# Mutations in a minibinder against a PaaX-like protein

The target was the transcriptional repressor PaaX-like central Cas2-like domain-containing protein from Candidatus Yanofskybacteria.

Target sequence: MKGDFVIKFLEELRDTVVDIGTAWSRIPYKGFRYSNFNMYGYESRKKYIGFKNLERRGFIKNKGVDYFMFTKNGQDWLRRSVIKYFKAKNGGTWDKKWRVIIFDIPQELHKERVRLRKRLKSLGFASLQKSVLVFPYSCEEEVGDVCKTLGVSDYVDILIAESAGSKQEELLKIFRL

Starting binder: HSLRLLRIIRILSLLSRKAGPGSPITVEYYNPRTRSRIRLRYVRIGRRRRRDRIIIRRIRRRR

In silico complex, binder last:
Amino acid sequence: MKGDFVIKFLEELRDTVVDIGTAWSRIPYKGFRYSNFNMYGYESRKKYIGFKNLERRGFIKNKGVDYFMFTKNGQDWLRRSVIKYFKAKNGGTWDKKWRVIIFDIPQELHKERVRLRKRLKSLGFASLQKSVLVFPYSCEEEVGDVCKTLGVSDYVDILIAESAGSKQEELLKIFRL
Amino acid sequence: HSLRLLRIIRILSLLSRKAGPGSPITVEYYNPRTRSRIRLRYVRIGRRRRRDRIIIRRIRRRR
């Protein structure tokens, strides 16, 4: 399967879901409609073949005419694919720096905090603490976009660090680096 | 604000646990609201009452 389909599939998951605040956290667990997937600029026949290949590989399952759900293997595949997407977007090699996302969102915005955390976890971020998430690849602009959409930009800080201290070895294992 | 800075200092302490006191470490800070980046140099200078003591200085340019 061409990596081009996977890239376009992931970009569609990012871009066209109506409820951005819950989109990536919901799709692996609630399902999606094929007709709602607008893989912008991608041929309809290649889109169909790509979806059939995901189904053949056991990553999605047809649950009705137009309706699909991710299988457990599909959810794992999706998480790994998102990490590969960011790796490729950042030049294909790790710069040996950690992106540490720190958020302190007030109680009146707790729904937005839950959405932010769920969205980042579904993209493959690892948890250092409840409100501290870590990712190995450059993602600051994407995290900023999510924060703007959720209205929480004032409560989020990002550190780009050369070491994760005592967590370094654990994180290297998690991200297979 | 002071709560935000305290949180960042705590995280910097965690990230520097393998470096000895007095060893300078560079970190880049990204502000999602303004989309700005600044470089910070910090030094853990010891521990007092189970908390790391950290001095933070801004570096004017990215490296």
């Amino acid at each position: 399967m061409k990596g081009d389909f996977v890239i376009k599939f992931l970009e569609e998951l990012r871009d066209t879901v109506v409820d951005i605040g819950t989109a990536w956290s919901r799709i692996p667990y609630k399902g999606f409609r094929y007709s709602n997937f607008n893989m912008y600029g991608y041929e309809s026949r290649k889109k169909y073949i790509g979806f059939k290949n995901l189904e053949r590989r056991g990553f999605i399952k047809n649950k009705g005419v137009d309706y699909f759900m991710f299988t457990k293997n599909g959810q794992d595949w999706l998480r790994r694919s998102v990490i590969k997407y960011f790796k490729a977007k950042n030049g294909g090699t790790w710069d040996k720096k950690w992106r540490v996302i720190i958020f302190d969102i007030p109680q009146e915005l707790h729904k937005e905090r839950v959405r932010l955390r769920k969205r980042l976890k579904s993209l493959g971020f690892a948890s250092l603490q409840k409100s501290v998430l870590v990712f190995p690849y450059s993602c600051e602009e994407e995290v900023g976009d999510v924060c703007k959409t959720l209205g929480v930009s004032d409560y989020v800080d990002i550190l780009i660090a050369e070491s994760a201290g005592s967590k370094q070895e654990e994180l290297l294992k998690i991200f297979r680096l | 604000h002071s709560l935000r800075l305290l949180r960042i200092i705590r995280i910097l302490s965690l990230l520097s646990r393998k470096a000895g006191p007095g060893s300078p470490i560079t970190v880049e800070y990204y502000n999602p609201r303004t989309r700005s980046r600044i470089r910070l140099r910090y030094v853990r200078i010891g521990r007092r009452r189970r908390r790391d003591r950290i001095i933070i200085r801004r570096i004017r340019r990215r490296r």

All structures and binding outcomes described here were computational predictions, and none was measured.

## Arginine in place of Glu28, tyrosine in place of Arg33, asparagine in place of Arg35

In the starting binder, Glu28 made a backbone hydrogen bond with target Ile160, while Arg33 and Arg35 formed salt bridges with target Asp154 and Asp145, respectively. The predicted verdict on these mutations was much worse binding. No reliable pose emerged; losing the salt bridges may have contributed, but no mutation could be singled out.

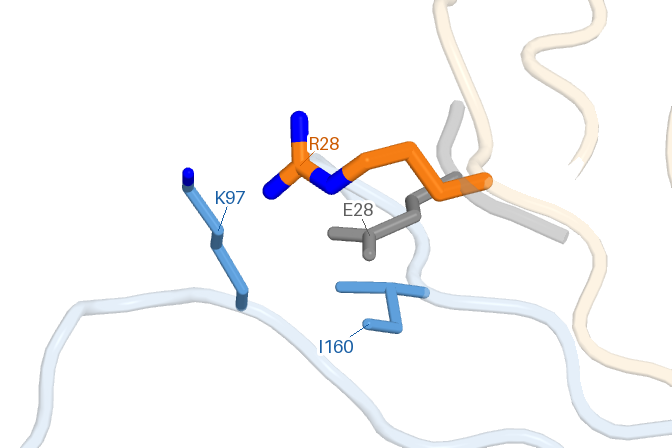
Arginine (orange) in place of binder Glu28 (gray), with target Lys97 and Ile160 (blue). The close-ups each come from a single predicted structure, whose polar contacts are dashed; the text counts only contacts that most of the models share.

## Arginine in place of Tyr30

Tyr30, on the binder's first strand, lay against target Glu140 and Ile158 and bonded to the latter's backbone. Per the model, arginine moved binding sharply downward from the parent sequence. The binder could not be placed confidently, perhaps because a charged side chain suited the surface around Ile158 poorly.

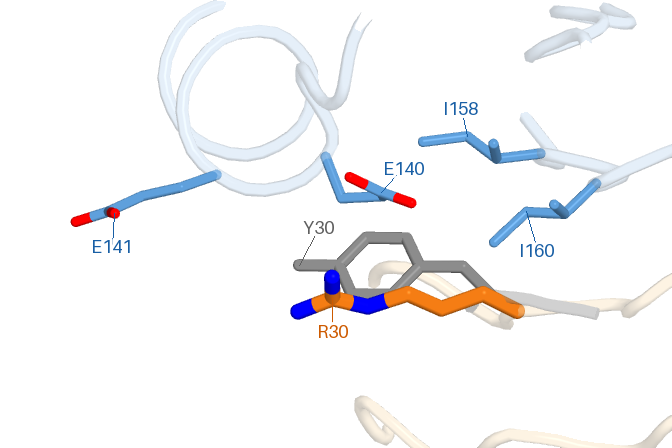
Arginine in place of binder Tyr30, with target Glu140, Glu141, Ile158 and Ile160.

## Valine in place of Ile11, asparagine in place of Arg17, aspartate in place of Lys18

Ile11, in the binder's first helix, touched target Ile102 and Leu159. In the following loop, Arg17 grazed target Ser166, and Lys18 met Gly165 and Ser166. This design was rated a probably better binder and became the parent sequence.

Val11 kept the Ile102 contact, binder Ile8 reached Leu159, and Asp18 rested on Gly165. Asn17 hydrogen-bonded to both the backbone and side chain of Ser166, a plausible source of the gain, although it was never tested alone.

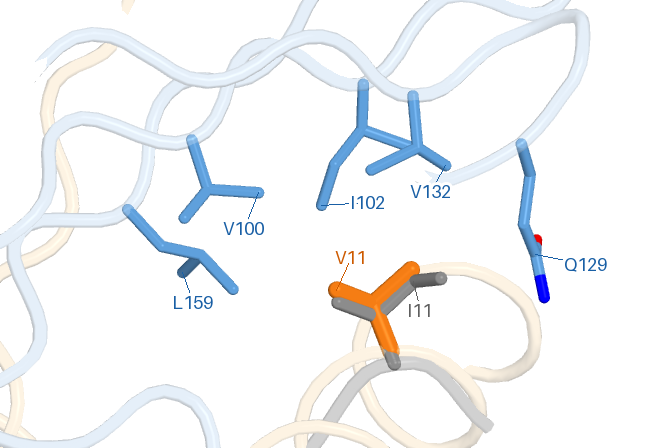
Valine in place of binder Ile11, with target Val100, Ile102 and Leu159.

## Asparagine in place of Arg37

Arg37, on the binder's second strand, formed a salt bridge with target Glu140. In silico, the asparagine variant's affinity fell far below that of the parent sequence. No dependable pose remained, suggesting that a short, neutral amide could not stand in for the charge pair.

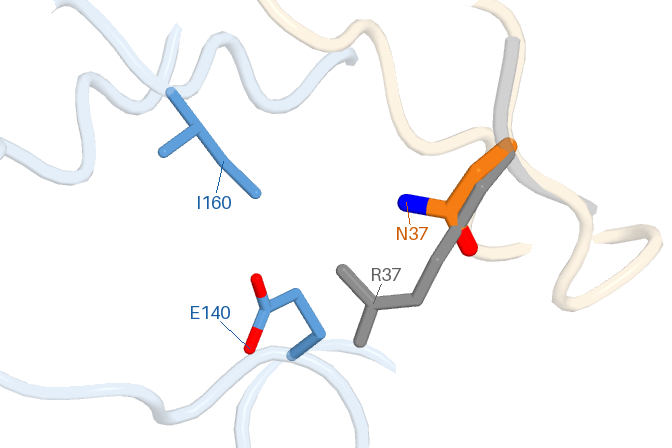
Asparagine in place of binder Arg37, with target Glu140 and Ile160.

## Isoleucine in place of Val11, phenylalanine in place of Tyr29 and Tyr30

Binder Val11 touched target Ile102. Tyr29 lay against target Leu159 and hydrogen-bonded to Asp157, and Tyr30 now also bonded to target Glu141. Under these mutations, the modelled interface became far weaker. The binder's placement was uncertain. Phenylalanine lacks tyrosine's hydroxyl, so lost hydrogen bonds were a possible cause, though the return to Ile11 could not be excluded.

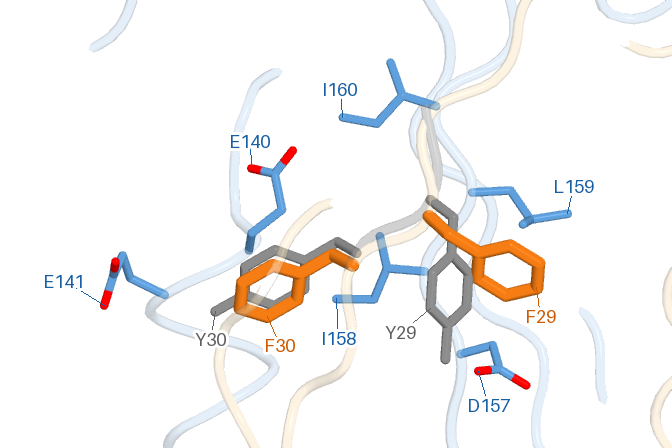
Phenylalanine in place of binder Tyr29 and Tyr30, with target Glu141, Asp157, Ile158 and Leu159.

## Arginine in place of Leu3, valine in place of Pro32, alanine in place of Arg33

Binder Leu3 had no lasting contact, Pro32 touched target Val156 and Ile158, and Arg33 paired with target Asp154. Introducing these mutations was predicted to raise binding, and all three were carried forward.

Arg3 formed a salt bridge with target Asp104. Val32 kept proline's contacts and added target Cys147, Ser153 and Asp157, while Ala33 sat against Ser153 and Asp154. The new charge pair, fuller packing in the loop, or both probably outweighed the salt bridge given up.

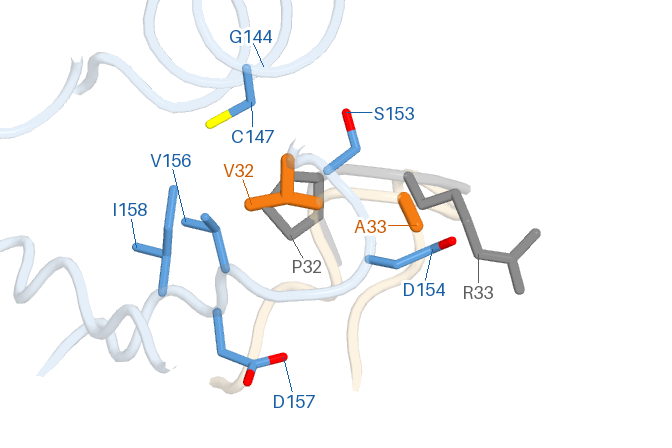
Valine in place of binder Pro32 and alanine in place of Arg33, with target Cys147, Ser153, Asp154 and Val156.

## Lysine in place of Ala19

Ala19 lay in a binder loop without a regular partner on the target. The computed verdict on lysine was improved binding, and this design became the parent sequence. Lys19 found no partner either, and binder Arg35 lost its salt bridge with target Asp145, so the contacts did not explain the gain.

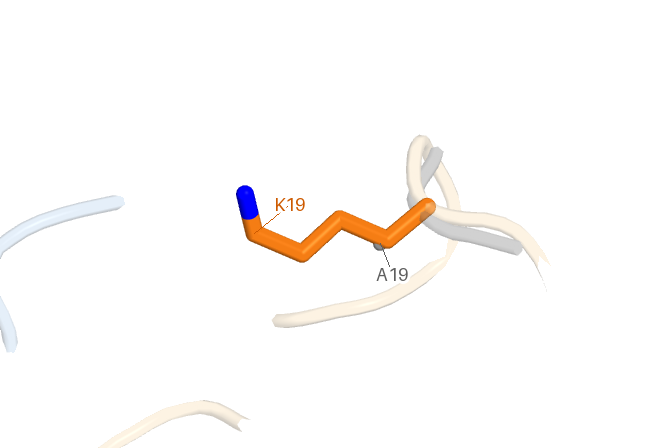
Lysine in place of binder Ala19, with no target residue near enough to draw.

## Methionine in place of Leu14 and Tyr30, aspartate in place of Glu28

Binder Leu14 touched target Leu128 and Gln129, while Glu28 and Tyr30 paired with the target backbone at Ile160 and Ile158. Per the model, binding moved neither up nor down, and the parent sequence was retained. Met14 touched only Leu128, but Asp28 and Met30 preserved both backbone bonds and the adjacent packing, which probably explained the tolerance.

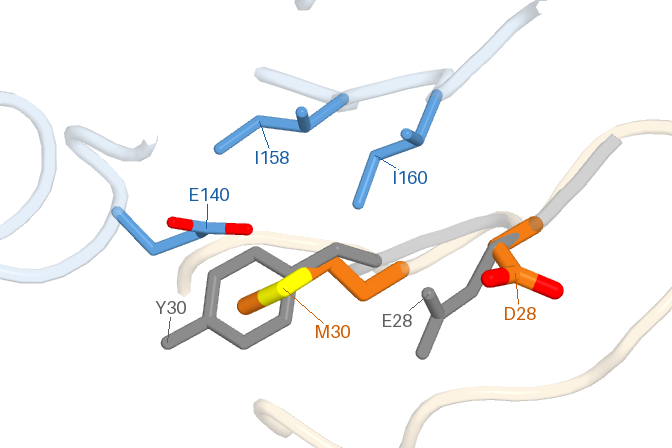
Methionine in place of binder Tyr30 and aspartate in place of Glu28, with target Glu140, Ile158 and Ile160.

## Asparagine in place of Arg7, leucine in place of Ile8, methionine in place of Leu15

Along the binder helix, Arg7 formed a salt bridge with target Asp104, Ile8 touched target Asp157 and Leu159, and Leu15 met target Val100 and Ala164. This design was rated a probably worse binder than the parent sequence.

Asn7 only brushed target Ile102 and Asp104, Leu8 lost Asp157, and Met15 kept leucine's contacts. The missing salt bridge was a likely cause, although the mutations were not separated.

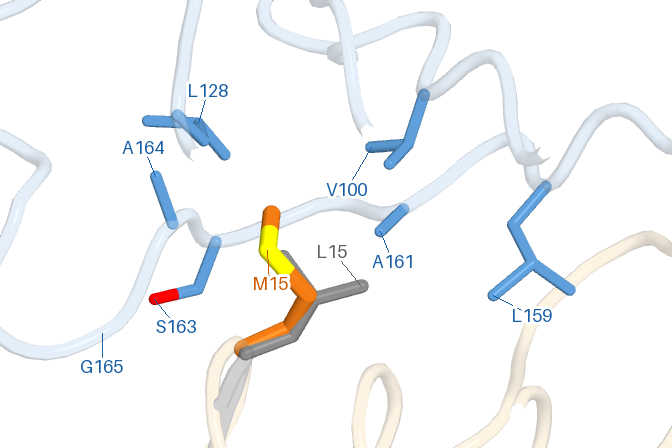
Methionine in place of binder Leu15, with target Val100, Ala164 and Gly165.

## Asparagine in place of Arg63

Arg63, the binder's C-terminal residue, made no persistent contact with the target. In silico, affinity with asparagine was on par with the parent sequence, which was kept. Asn63 also stayed clear of the target, so its chemistry presumably mattered little.

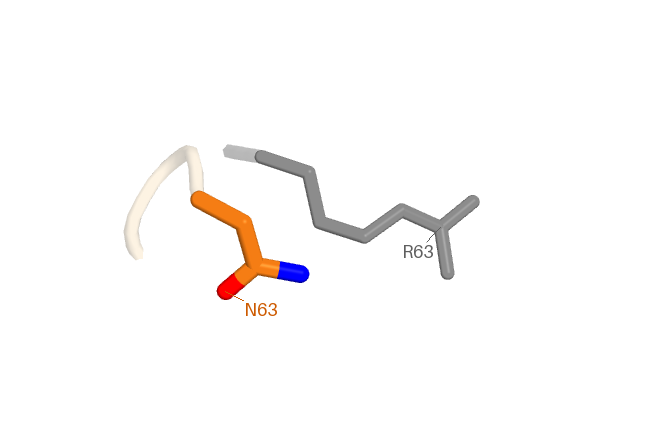
Asparagine in place of binder Arg63, with no target residue close enough to show.

## Lysine in place of Ile25

Ile25, on the binder's first strand, did not consistently touch the target. With lysine there, the predicted interface became weaker. Lys25 gained no contact, while binder Leu15, Asn17 and Asp18 lost interactions with target Val100, Ser166 and Gly165, respectively. Exchanging a hydrophobic residue for a charged one may have disturbed the binder's own packing and shifted the end of its helix.

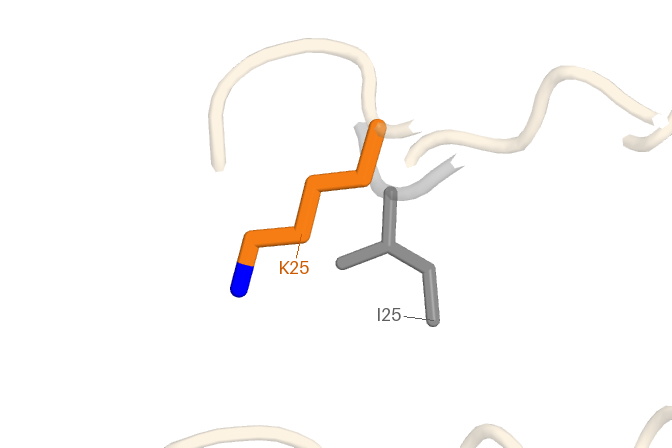
Lysine in place of binder Ile25, with no target residue within drawing range.

## Isoleucine in place of Tyr30

Binder Tyr30 rested against target Glu140 and Ile158. Introducing isoleucine was expected to leave binding intact, and the parent sequence stood. Ile30 kept those contacts and the backbone bond, and also reached target Ile160. Together with the methionine design, this suggested that uncharged packing sufficed here without an aromatic ring, at least in this background.

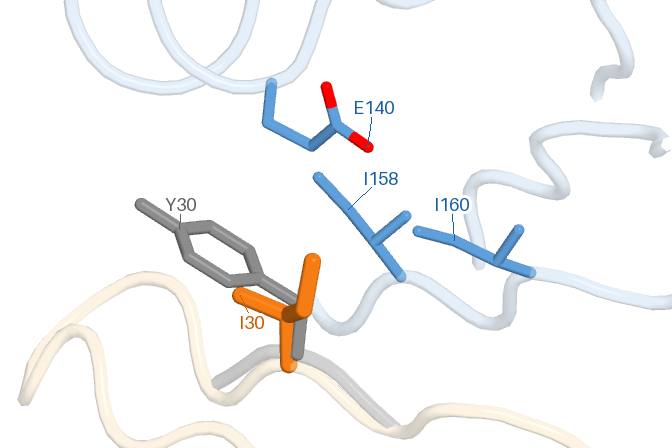
Isoleucine in place of binder Tyr30, with target Glu140, Ile158 and Ile160.

## Valine in place of Tyr42

Tyr42, on the binder's second strand, had no stable target contact. The predicted verdict on valine was steady binding, and the mutation was not adopted. Val42 likewise remained outside the interface, and the contacts gained and lost elsewhere apparently had little net effect.

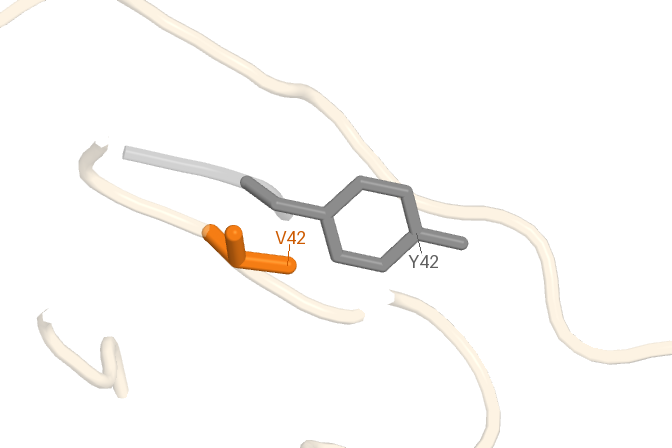
Valine in place of binder Tyr42, with no target residue near enough to appear.

## Glutamine in place of Asp18

Asp18, in the loop after the binder helix, leaned on target Gly165. Per the model, glutamine moved binding downward from the parent sequence. Gln18 made no lasting contact. Aspartate may have suited the loop's shape better, but length alone was an unlikely explanation, since the original lysine had also reached Gly165.

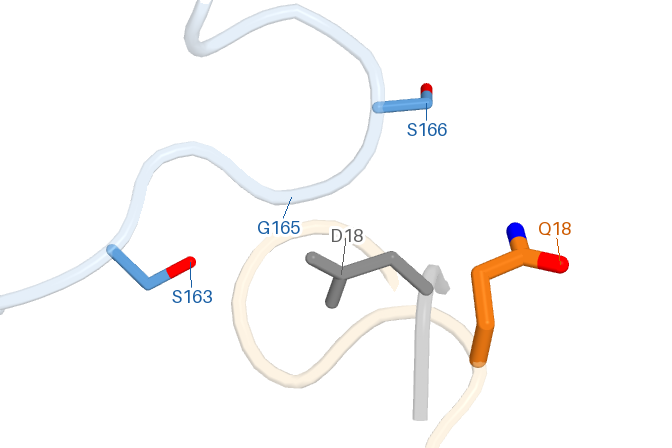
Glutamine in place of binder Asp18, with target Ser163, Gly165 and Ser166.

## Histidine in place of Arg3, leucine in place of Val27, phenylalanine in place of Glu28

Binder Arg3 paired with target Asp104, Val27 touched target Ala161, and Glu28 bonded to the backbone of target Ile160. This design was rated as probably a much worse binder than the parent sequence.

His3 scarcely reached Asp104, whereas Leu27 and Phe28 kept their predecessors' contacts. Histidine is shorter than arginine and mostly neutral, so the lost salt bridge was a plausible cause, though the bulkier strand residues may have contributed.

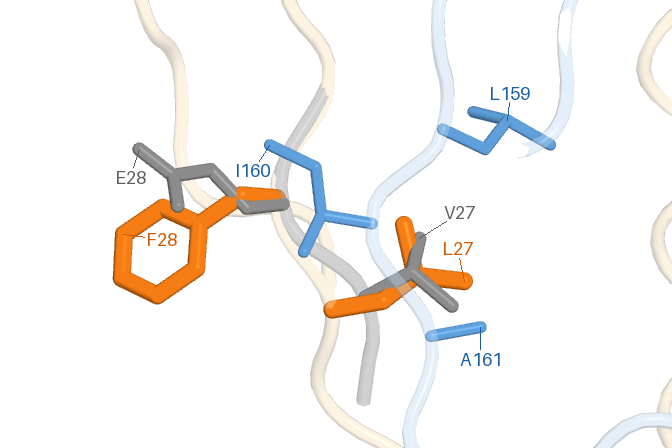
Phenylalanine in place of binder Glu28 and leucine in place of Val27, with target Leu159, Ile160 and Ala161.

## Isoleucine in place of Pro21 and Tyr30, arginine in place of Tyr29

Binder Pro21 had no regular contact, Tyr29 engaged target Asp157 and Leu159, and Tyr30 met target Glu140 and Ile158. Under these mutations, the modelled interface became neither stronger nor weaker, and the parent sequence was kept.

Ile21 stayed free, and Ile30 again added target Ile160. Arg29 lay against Leu159 and formed a salt bridge with Asp157, which probably substituted for tyrosine's hydrogen bond.

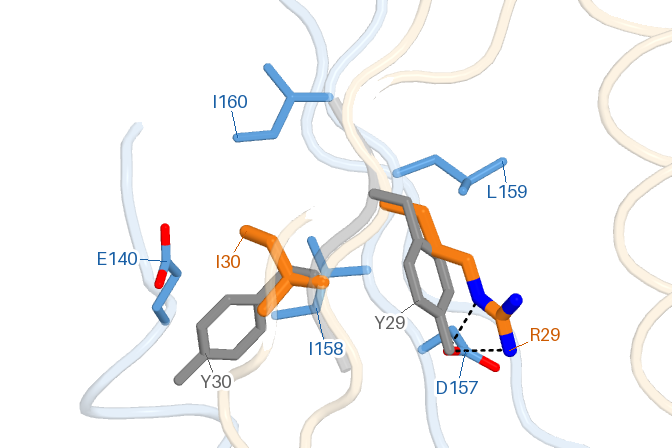
Isoleucine in place of binder Tyr30 and arginine in place of Tyr29, with target Glu140, Asp157, Ile158 and Leu159.

## The best design and what the predictions favored

The best design was the one that added Lys19 to the previously retained Arg3, Val11, Asn17, Asp18, Val32 and Ala33. Its interface was confidently modelled, and its predicted binding was far better than that of the starting binder.

Final sequence: HSRRLLRIIRVLSLLSNDKGPGSPITVEYYNVATRSRIRLRYVRIGRRRRRDRIIIRRIRRRR

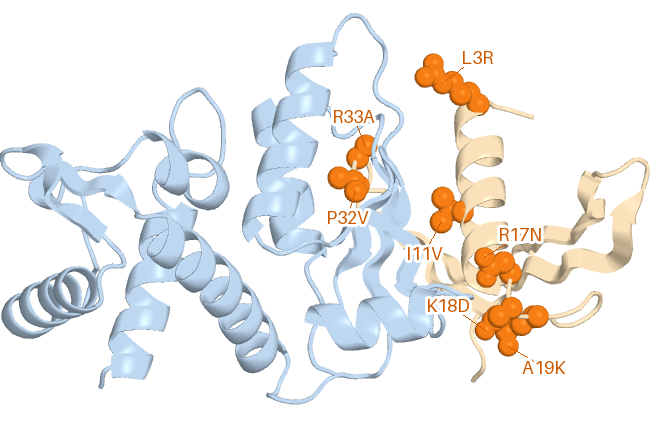
The final complex, with the target pale blue, the binder pale orange and the mutated side chains as orange spheres.

The predictions favored a binder strand paired through positions 28 and 30 with the backbone of target Ile160 and Ile158. Position 30 accepted tyrosine, methionine or isoleucine, and position 29 accepted tyrosine or arginine, both able to bond with target Asp157. Hydrophobic helix residues at 8, 11, 12 and 15 covered target Val100, Ile102 and Leu159.

Around this core, the models favored arginines facing the target's acidic residues: positions 3 and 7 at Asp104, 4 at Asp157, and 37 at Glu140. In the binder loops, they favored designs with Asn17 and Asp18 beside target Ser166 and Gly165, and compact Val32 and Ala33 near target Ser153. They disfavored arginine at 30, lysine at 25, glutamine at 18 and asparagine at 37, as well as combinations that removed Arg3, Arg7 or both strand tyrosines' hydroxyls without a polar substitute.